# Reviewing substitutions in a nanobody against an anti-sigma factor antagonist

The target is an anti-sigma factor antagonist from Streptomyces, possibly a single domain of the full protein. The site combines an exposed β-strand edge with the alanine-rich face of a neighbouring helix, and the binder is a nanobody (VHH). All structures and binding effects described here are inferred by computation, not observed in experiments.

Target sequence: MYSFAASGLQTPAPSAIGEADIAITVTTTKCGTTVTVSGEIDFASSAALRKALMAAVAAHDGGPGAITLDLSRVTFCDCSGLNVLLTVRDVARREHHLLVIGAAGRPVRRLLEVTGTAGLFAGSP

Starting nanobody: QVQLVESGGGLVQTGDSLRLSCAASGRTFSRYDMGWFRQAPGKERELVAAISSSGNIIYYADFAKGRFTISRDNAKNMLYLRMSSLKPEDTAVYYCAAGRSFLAIFRPEKYDYWGQGTQVTVSS

Backbone model:
């Protein structure tokens, strides 16, 4: 099925459980702010991701260290998720905070590799 | 309008666990972001933990991380705080609060509704 190779036309059924099936925990610590994400980052969940990361920036204000993302339990990530990460990175930089990906699983690593953006989240200027 | 009523406080010993509950009346509980605050005598009210309206985003203050767990049950209009490994410095009045913006969780004045509070006292 050769047109089947373009199966991006096939969307998950609306009844598919987990359309915004993302879980995010923000914690401030003495060493900085940590954001732990599990589940899928896509268009449906991107608003939750943005909201959580913006809260993390607010929680970090005046604190030491970086805002560190643990994305090791993210099972899917697309360009809508990457756009959120880039947008929040710009916001954090205006507040003189560094947004770092401290851990990433294969879906996130592959996206960062293909888009050439991994260096933006590596923890150095 | 939303009314919030906390319960589950009391006197416990260092190392004990407690579960605080917050019952919400009103039909729009699921639309609110929720927070647990605490206030010790002579101190400012401080955020302990917060949870988004859908439950998918959670915040913990540093002192709460690893010891406290916030959760909500939107079907029952309940907010919970499970506290373990309690210390004397956790002694405070604990309040639940409802607000409409998770981005403003650190600003007590941005919460629309507050409970009356429940006392937690942790003895040595």
């Amino acid at each position: 099925m050769y047109s089947f190779a373009a199966s991006g036309l096939q969307t998950p059924a609306p009844s598919a459980i987990g359309e915004a099936d993302i879980a995010i925990t923000v914690t401030t610590t003495k060493c900085g702010t940590t954001v732990t994400v599990s589940g899928e980052i896509d268009f449906a969940s991107s608003a939750a991701l943005r909201k959580a990361l913006m809260a993390a920036v607010a929680a970090h204000d005046g604190g030491p260290g970086a805002i560190t993302l643990d994305l090791s339990r993210v099972t899917f990530c697309d360009c809508s998720g990457l756009n959120v990460l880039l947008t929040v990175r710009d916001v954090a930089r205006r507040e003189h905070h560094l947004l770092v990906i401290g851990a990433a699983g294969r879906p996130v690593r592959r996206l960062l590799e293909v888009t050439g953006t991994a260096g933006l989240f590596a923890g150095s200027p | 309008q939303v009314q919030l009523v906390e319960s589950g406080g009391g006197l416990v010993q260092t190392g004990d666990s407690l579960r605080l509950s917050c019952a919400a009346s009103g039909r729009t509980f699921s639309r609110y972001d929720m927070g647990w605050f605490r206030q010790a005598p002579g101190k400012e009210r401080e955020l302990v933990a917060a949870i988004s309206s859908s439950g998918n985003i959670i915040y913990y203050a540093d002192f709460a991380k690893g010891r406290f767990t916030i959760s909500r049950d939107n079907a029952k209009n309940m907010l919970y705080l499970r506290m373990s490994s309690l210390k004397p410095e956790d002694t405070a009045v604990y309040y639940c609060a409802a607000g409409r913006s998770f981005l403003a969780i650190f600003r007590p004045e941005k919460y629309d509704y507050w409970g009356q509070g429940t006392q937690v006292t942790v003895s040595s």

Numbering is sequential along each chain and follows no antibody scheme. At the start, the binder's CDR2 and the framework just after it lie along the target strand, Ile22 to Thr29, while CDR3 rests on the target helix between Lys51 and Ala59. Each round modifies the best design so far, called the reference, and is compared with it.

## Round 1: Ala104→Asn

Ala104, in the binder's CDR3, has no lasting contact with the target. With asparagine there, predicted binding is stronger, and the variant becomes the reference. Asn104 makes no lasting contact either, so the contacts do not explain the gain.

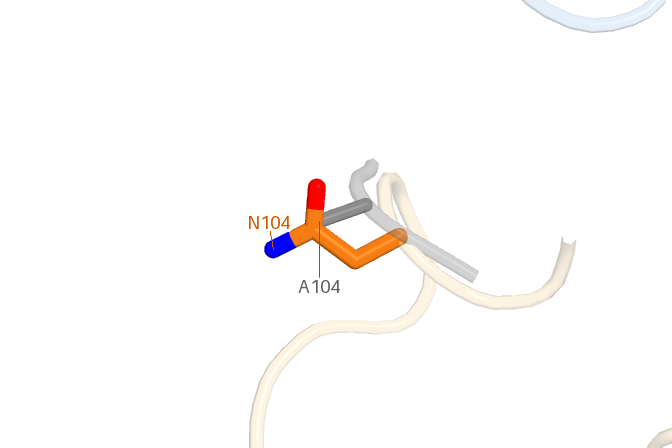
Ala104→Asn, with the old side chain gray and the new one orange; target residues, blue in close-ups, are too distant to appear here. These views use one predicted model apiece and draw its polar contacts as dashes; the discussion ignores those that don't recur across predictions.

## Round 2: Asn56→Ala + Ile58→Leu + Tyr59→Leu

In CDR2, Asn56 hydrogen-bonds to target Glu19 and pairs its backbone with Ile24. Binder Ile58 pairs with target Ile24 and Val26, while binder Tyr59 lies against target Val26 and Thr28, hydrogen-bonding to the latter. Computed binding goes down, and the reference stays.

The pose shifts. Backbone pairing survives and Leu58 reaches target Thr25, but Ala56 loses target Glu19 and Leu59 loses target Thr28. Either loss could contribute.

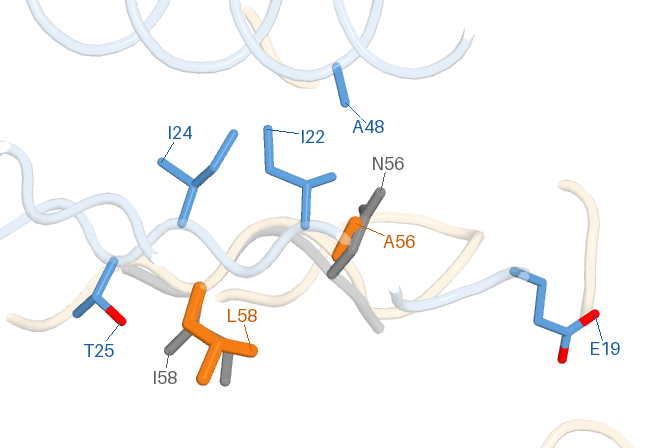
Asn56→Ala and Ile58→Leu beside target Glu19, Ile24 and Thr25.

## Round 3: Ile58→Arg + Tyr59→Phe + Leu103→Thr

Ile58 and Tyr59 sit on the target strand, and Leu103 of CDR3 rests on target Met54 and Ala55. Predicted binding is essentially unchanged, so the substitutions are not adopted.

Arg58 keeps the backbone pairing, and Thr103 only grazes the helix. Phe59 cannot hydrogen-bond to target Thr28 but touches it, along with Val26 and Ala59. This suggests that the ring matters more than the hydroxyl, although opposing effects could be cancelling.

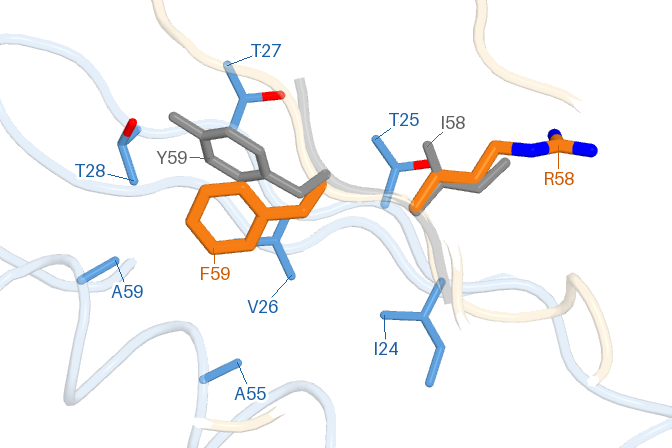
Tyr59→Phe and Ile58→Arg with target Ile24 to Thr28, Ala55 and Ala59.

## Round 4: Pro108→Ala

Pro108 lies in CDR3 and does not engage the target. Computed binding stays about level, and proline is retained. Alanine also stays out of contact, and the loop apparently does not need proline's rigidity here.

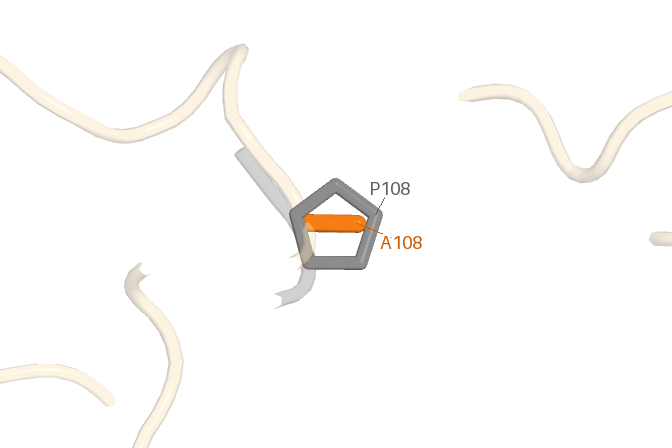
Pro108→Ala, with no target residue near enough to draw.

## Round 5: Phe102→Leu

The ring of Phe102, in CDR3, lies against target Lys51 and Ala55. The leucine variant is a far poorer predicted binder and is dropped. It cannot be placed reliably on the target. Leucine is still hydrophobic, so side-chain size or shape probably matters here.

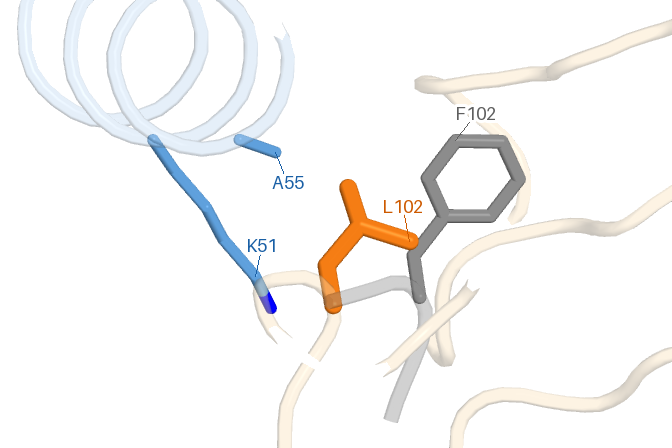
Phe102→Leu next to target Lys51 and Ala55.

## Round 6: Asn56→Phe

Asn56 hydrogen-bonds to target Glu19 and to the backbone of target Ile24. Predicted binding is much weaker with phenylalanine, so asparagine stays. No dependable binding mode emerges. A bulky ring cannot replace the amide's hydrogen bonding and may crowd this end of the paired strands.

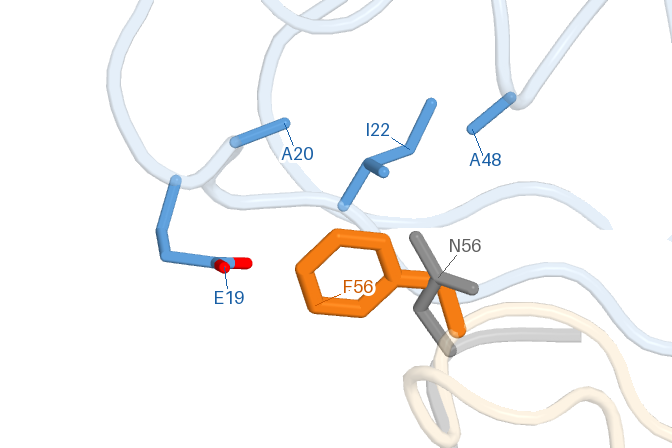
Asn56→Phe among target Glu19, Ala20, Ile22 and Ala48.

## Round 7: Asn56→Glu + Ile57→Asp + Ile58→Trp

Asn56 and Ile58 pair with the target strand. Between them, Ile57 nestles against target Ile24, Ala48, Lys51 and Ala52. Predicted binding is reduced, and the reference stands.

The nanobody adopts a different pose: Glu56 and Asp57 form salt bridges with target Arg94, Asp57 also touches target Val91, and Trp58 has no stable partner. A charge in Ile57's largely nonpolar niche plausibly disfavors the original site, though that substitution is not tested alone.

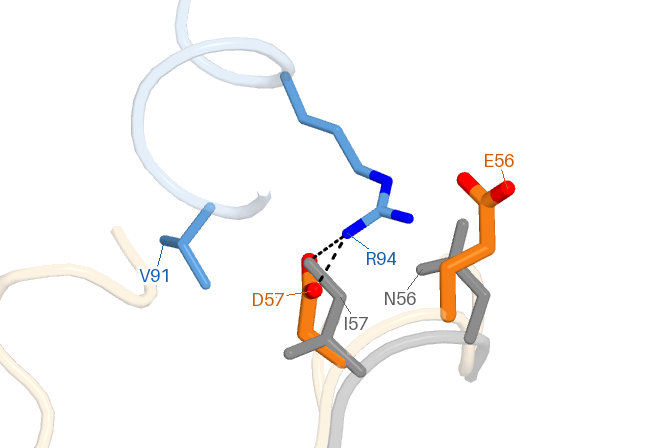
Ile57→Asp and Asn56→Glu near target Val91 and Arg94, with the old binder laid onto the new pose.

## Round 8: Ser54→Gln + Tyr59→Ile + Phe102→Tyr

Ser54 of CDR2 hydrogen-bonds to target Glu19, Tyr59 covers target Val26 and Thr28, and Phe102 meets target Lys51 and Ala55. Computed binding goes down sharply, and nothing is carried forward.

In a shifted pose, Gln54 merely brushes target Ala16, Ile59 keeps only target Val26, and Tyr102 hardly reaches target Lys51. Salt bridges appear from binder Asp33 to target Lys51 and from binder Arg107 to target Asp61, but they apparently cannot make up for the lost contacts.

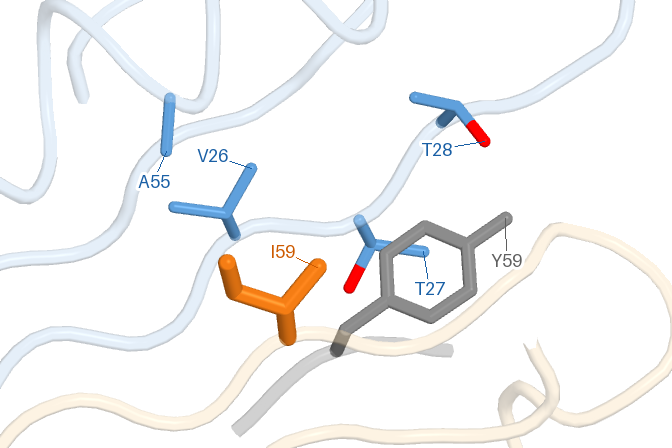
Tyr59→Ile with target Val26, Thr27, Thr28 and Ala55.

## Round 9: Phe102→Tyr

This substitution only adds a hydroxyl to the ring resting on target Lys51 and Ala55. Predicted binding is greatly reduced, and the reference keeps phenylalanine. The variant has no well-defined placement. In these surroundings, the hydroxyl may lack room or a polar partner.

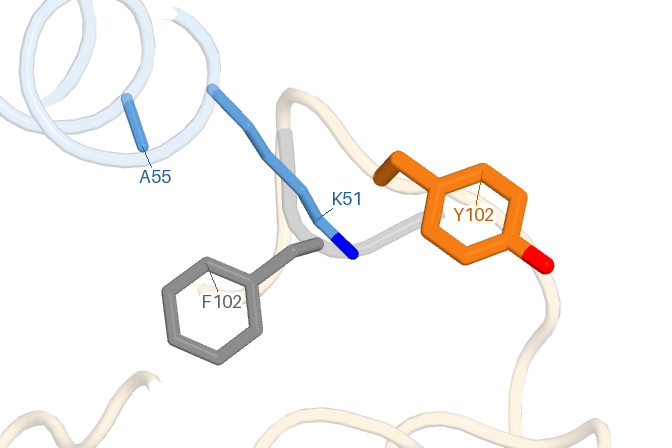
Phe102→Tyr beside target Lys51 and Ala55.

## Round 10: Asp33→Glu + Phe102→Tyr + Ile105→Pro

Asp33 in CDR1 and Ile105 in CDR3 have no persistent target contacts, while Phe102 touches target Lys51 and Ala55. The combination is a better predicted binder and becomes the reference.

The pose shifts. Glu33 forms a salt bridge with target Lys51, Tyr102 lies against the same lysine, and Pro105 covers target Ala55. Elsewhere, Tyr59 leaves target Thr28 for Ala55, Phe106 picks up target Thr28, Arg107 bridges to target Asp61, and Leu103 loosens from target Met54.

Since Tyr102 alone is strongly unfavorable, the longer acid, the stiffer loop or both probably create a setting that accommodates it. Their contributions cannot be separated.

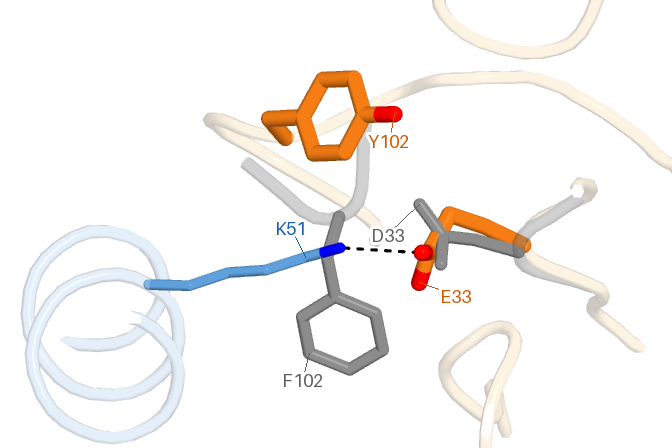
Phe102→Tyr and Asp33→Glu around target Lys51, with the old binder superimposed on the new pose.

## Round 11: Ile58→Ser + Leu103→Ile + Asn104→Val

In the new reference, Ile58 still pairs with the strand, Leu103 skims the helix, and Asn104 rests on target Ala58. Predicted binding is weaker, and the variant is set aside.

Ser58 preserves the pairing in a shifted pose. Ile103 gains contact with target Met54, while Val104 nearly loses target Ala58. Replacing the asparagine that helped in round 1 may be costly, but the other substitutions could share responsibility.

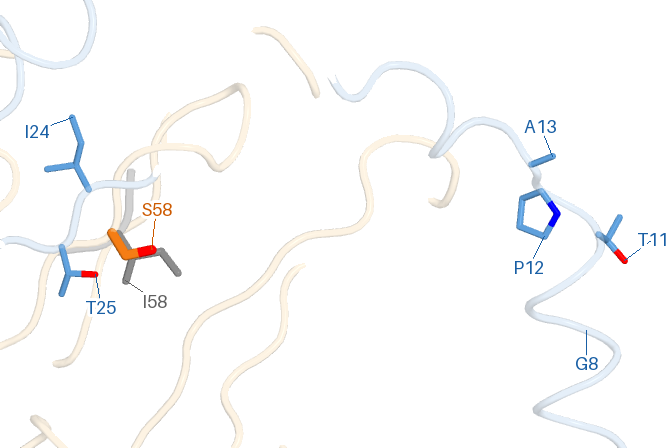
Ile58→Ser near target Pro12, Ile24 and Thr25.

## Round 12: Ser54→Gly

Ser54 has no regular target partner in this reference. With glycine, predicted binding is about the same, and serine is kept. Gly54 makes no steady contact either, so the serine side chain seems dispensable in this pose.

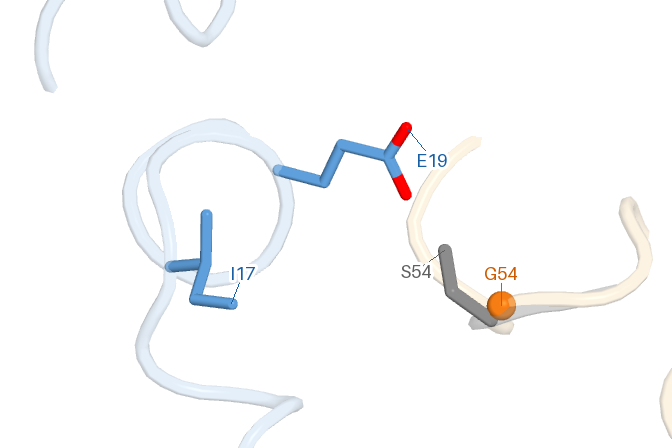
Ser54→Gly with target Ile17 and Glu19.

## Round 13: Tyr59→Arg

Tyr59 now spans strand and helix, touching target Val26 and Ala55. Arginine makes a much poorer predicted binder, which is discarded. Its position on the target is uncertain, and a flexible, charged side chain probably suits this nonpolar patch badly.

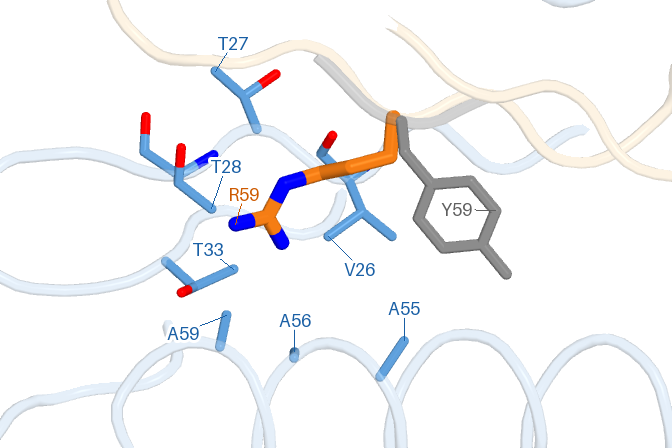
Tyr59→Arg near target Val26, Thr28 and Ala55, with the variant laid onto the earlier design's pose.

## Round 14: Tyr59→Ile

Here a branched aliphatic side chain replaces the same ring between target Val26 and Ala55. Computed binding falls steeply, and tyrosine stays.

Ile59 reaches only target Val26. The pose shifts, separating Pro105 from target Ala55 and Arg107 from target Asp61. Hydrophobicity alone seems insufficient: the ring's reach may help hold the orientation that lets CDR3 engage.

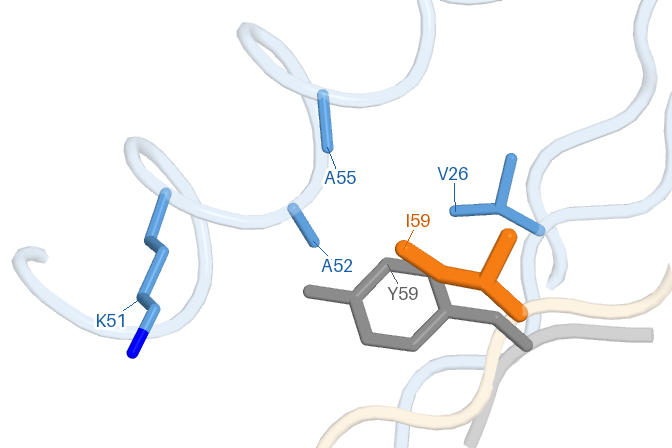
Tyr59→Ile among target Val26, Lys51, Ala52 and Ala55.

## Round 15: Pro105→Lys

Pro105 sits against target Ala55 on the helix. Predicted binding is far weaker with lysine, so proline remains. No trustworthy pose results. Lysine may both loosen the loop and bring a long, charged side chain onto a small nonpolar surface.

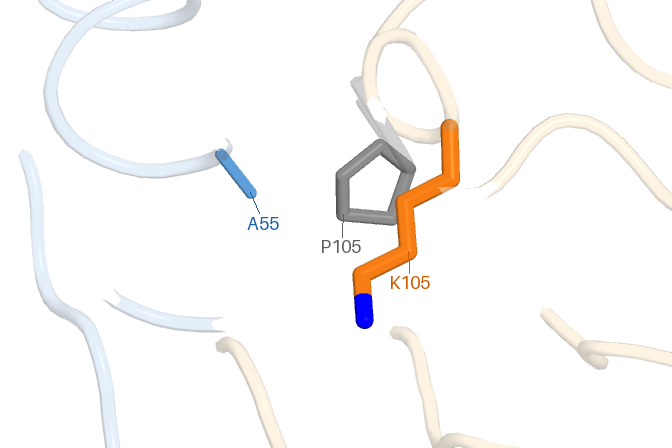
Pro105→Lys beside target Ala55.

## Round 16: Ile58→Val + Tyr102→Lys + Phe106→Ser

Ile58 pairs with the strand, Tyr102 leans on target Lys51, and Phe106 of CDR3 contacts target Thr28 and Ala59. Predicted binding is reduced, leaving the reference in place.

Val58 keeps the pairing and touches target Thr25. Lys102 and Ser106 both disengage, however, and in the shifted pose Pro105 leaves target Ala55. Removing the CDR3 rings is the likely cause, though neither removal is isolated.

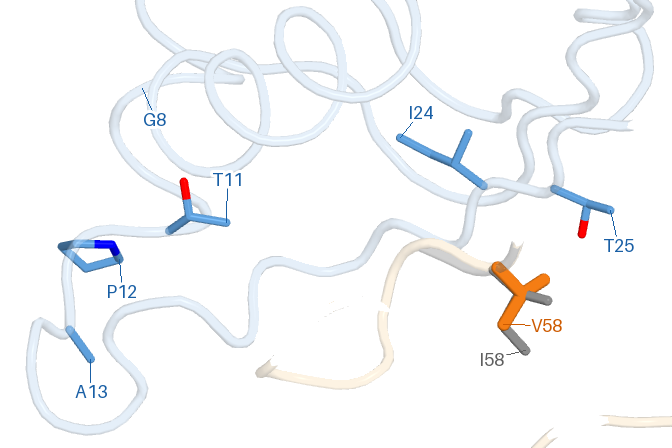
Ile58→Val near target Pro12, Ile24 and Thr25.

## Round 17: Ile58→Phe + Asn104→Asp + Phe106→Tyr

Ile58 bonds to the backbone of target Ile24 and Val26, Asn104 meets target Ala58, and Phe106 lies on target Thr28 and Ala59. Computed binding is roughly unchanged, and the reference is retained.

All these contacts persist. Phe58 adds target Pro12 and Thr25, while Tyr106 touches target Val26 and hydrogen-bonds to its backbone. The combination appears tolerated, but the extra contacts bring no clear predicted gain.

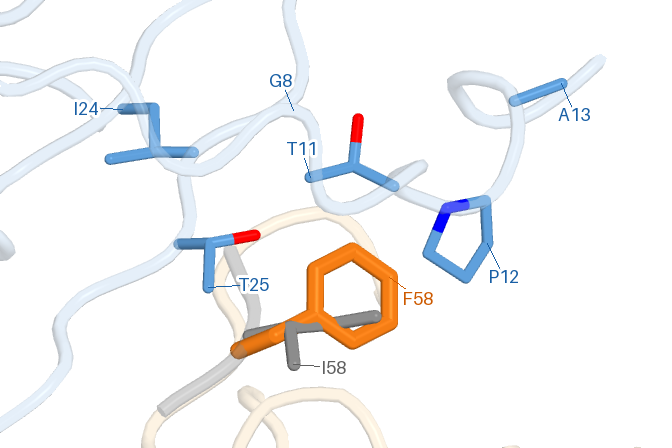
Ile58→Phe with target Pro12, Ile24 and Thr25.

## Round 18: Ser54→Ile + Ile58→Val + Tyr59→Val

Within CDR2, Ser54 has no steady partner, Ile58 pairs with the strand, and Tyr59 contacts target Val26 and Ala55. The variant is a far poorer predicted binder and is not kept.

No reliable complex is obtained. Loss of the ring at binder position 59 is the most plausible cause, given rounds 13 and 14, but the other substitutions may contribute.

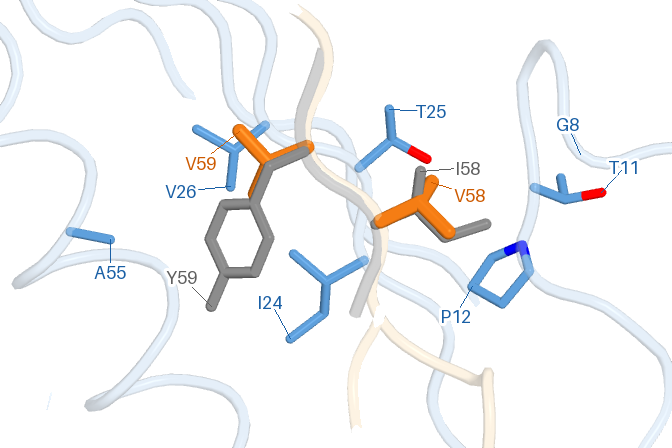
Ile58→Val and Tyr59→Val near target Ile24, Thr25, Val26 and Ala55, with the variant laid onto the earlier design's pose.

## The resulting design: Asp33→Glu + Phe102→Tyr + Ala104→Asn + Ile105→Pro

The best design is the round 10 reference, which also carries Asn104 from round 1. Its predicted binding is much stronger than that of the starting nanobody, and its interface is modelled with confidence.

Final nanobody: QVQLVESGGGLVQTGDSLRLSCAASGRTFSRYEMGWFRQAPGKERELVAAISSSGNIIYYADFAKGRFTISRDNAKNMLYLRMSSLKPEDTAVYYCAAGRSYLNPFRPEKYDYWGQGTQVTVSS

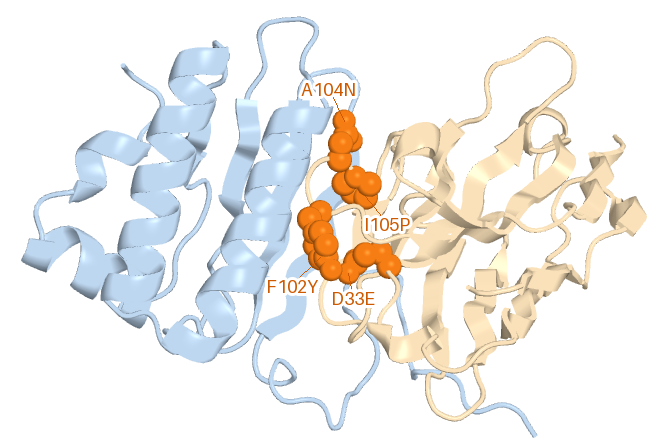
The whole final complex, with the target pale blue, the binder pale orange and the side chains that differ from the start as orange spheres.

## What this target wants from a binder

The predictions favor a binder that pairs with the target's strand edge while covering the adjacent helix. Binder Asn56, Ile58, Tyr60 and Asp62 supply backbone hydrogen bonds along target Ile24, Val26 and Thr28, and binder Lys65 rests on target Thr27. Position 58 keeps its pairing with many different side chains, but its neighbours look more selective. Asparagine is favored at 56, and a nonpolar residue probably suits 57. Position 59 appears to need an aromatic ring against target Val26, since every variant without one is a poorer predicted binder.

On the helix side, the predictions favor Glu33, Tyr102 and Pro105 as a set, with the acid and the aromatic ring meeting target Lys51 and the proline covering target Ala55. Binder Asn104 on target Ala58, an aromatic residue at 106 against target Thr28 and Ala59, and a salt bridge from binder Arg107 to target Asp61 complete the modelled interface.

The predictions argue against phenylalanine at binder position 56, aliphatic or charged residues at 59, leucine at 102 and lysine at 105. They also disfavor Tyr102 without its accompanying substitutions and, less conclusively, acids at 56 and 57 or removal of the CDR3 aromatic rings.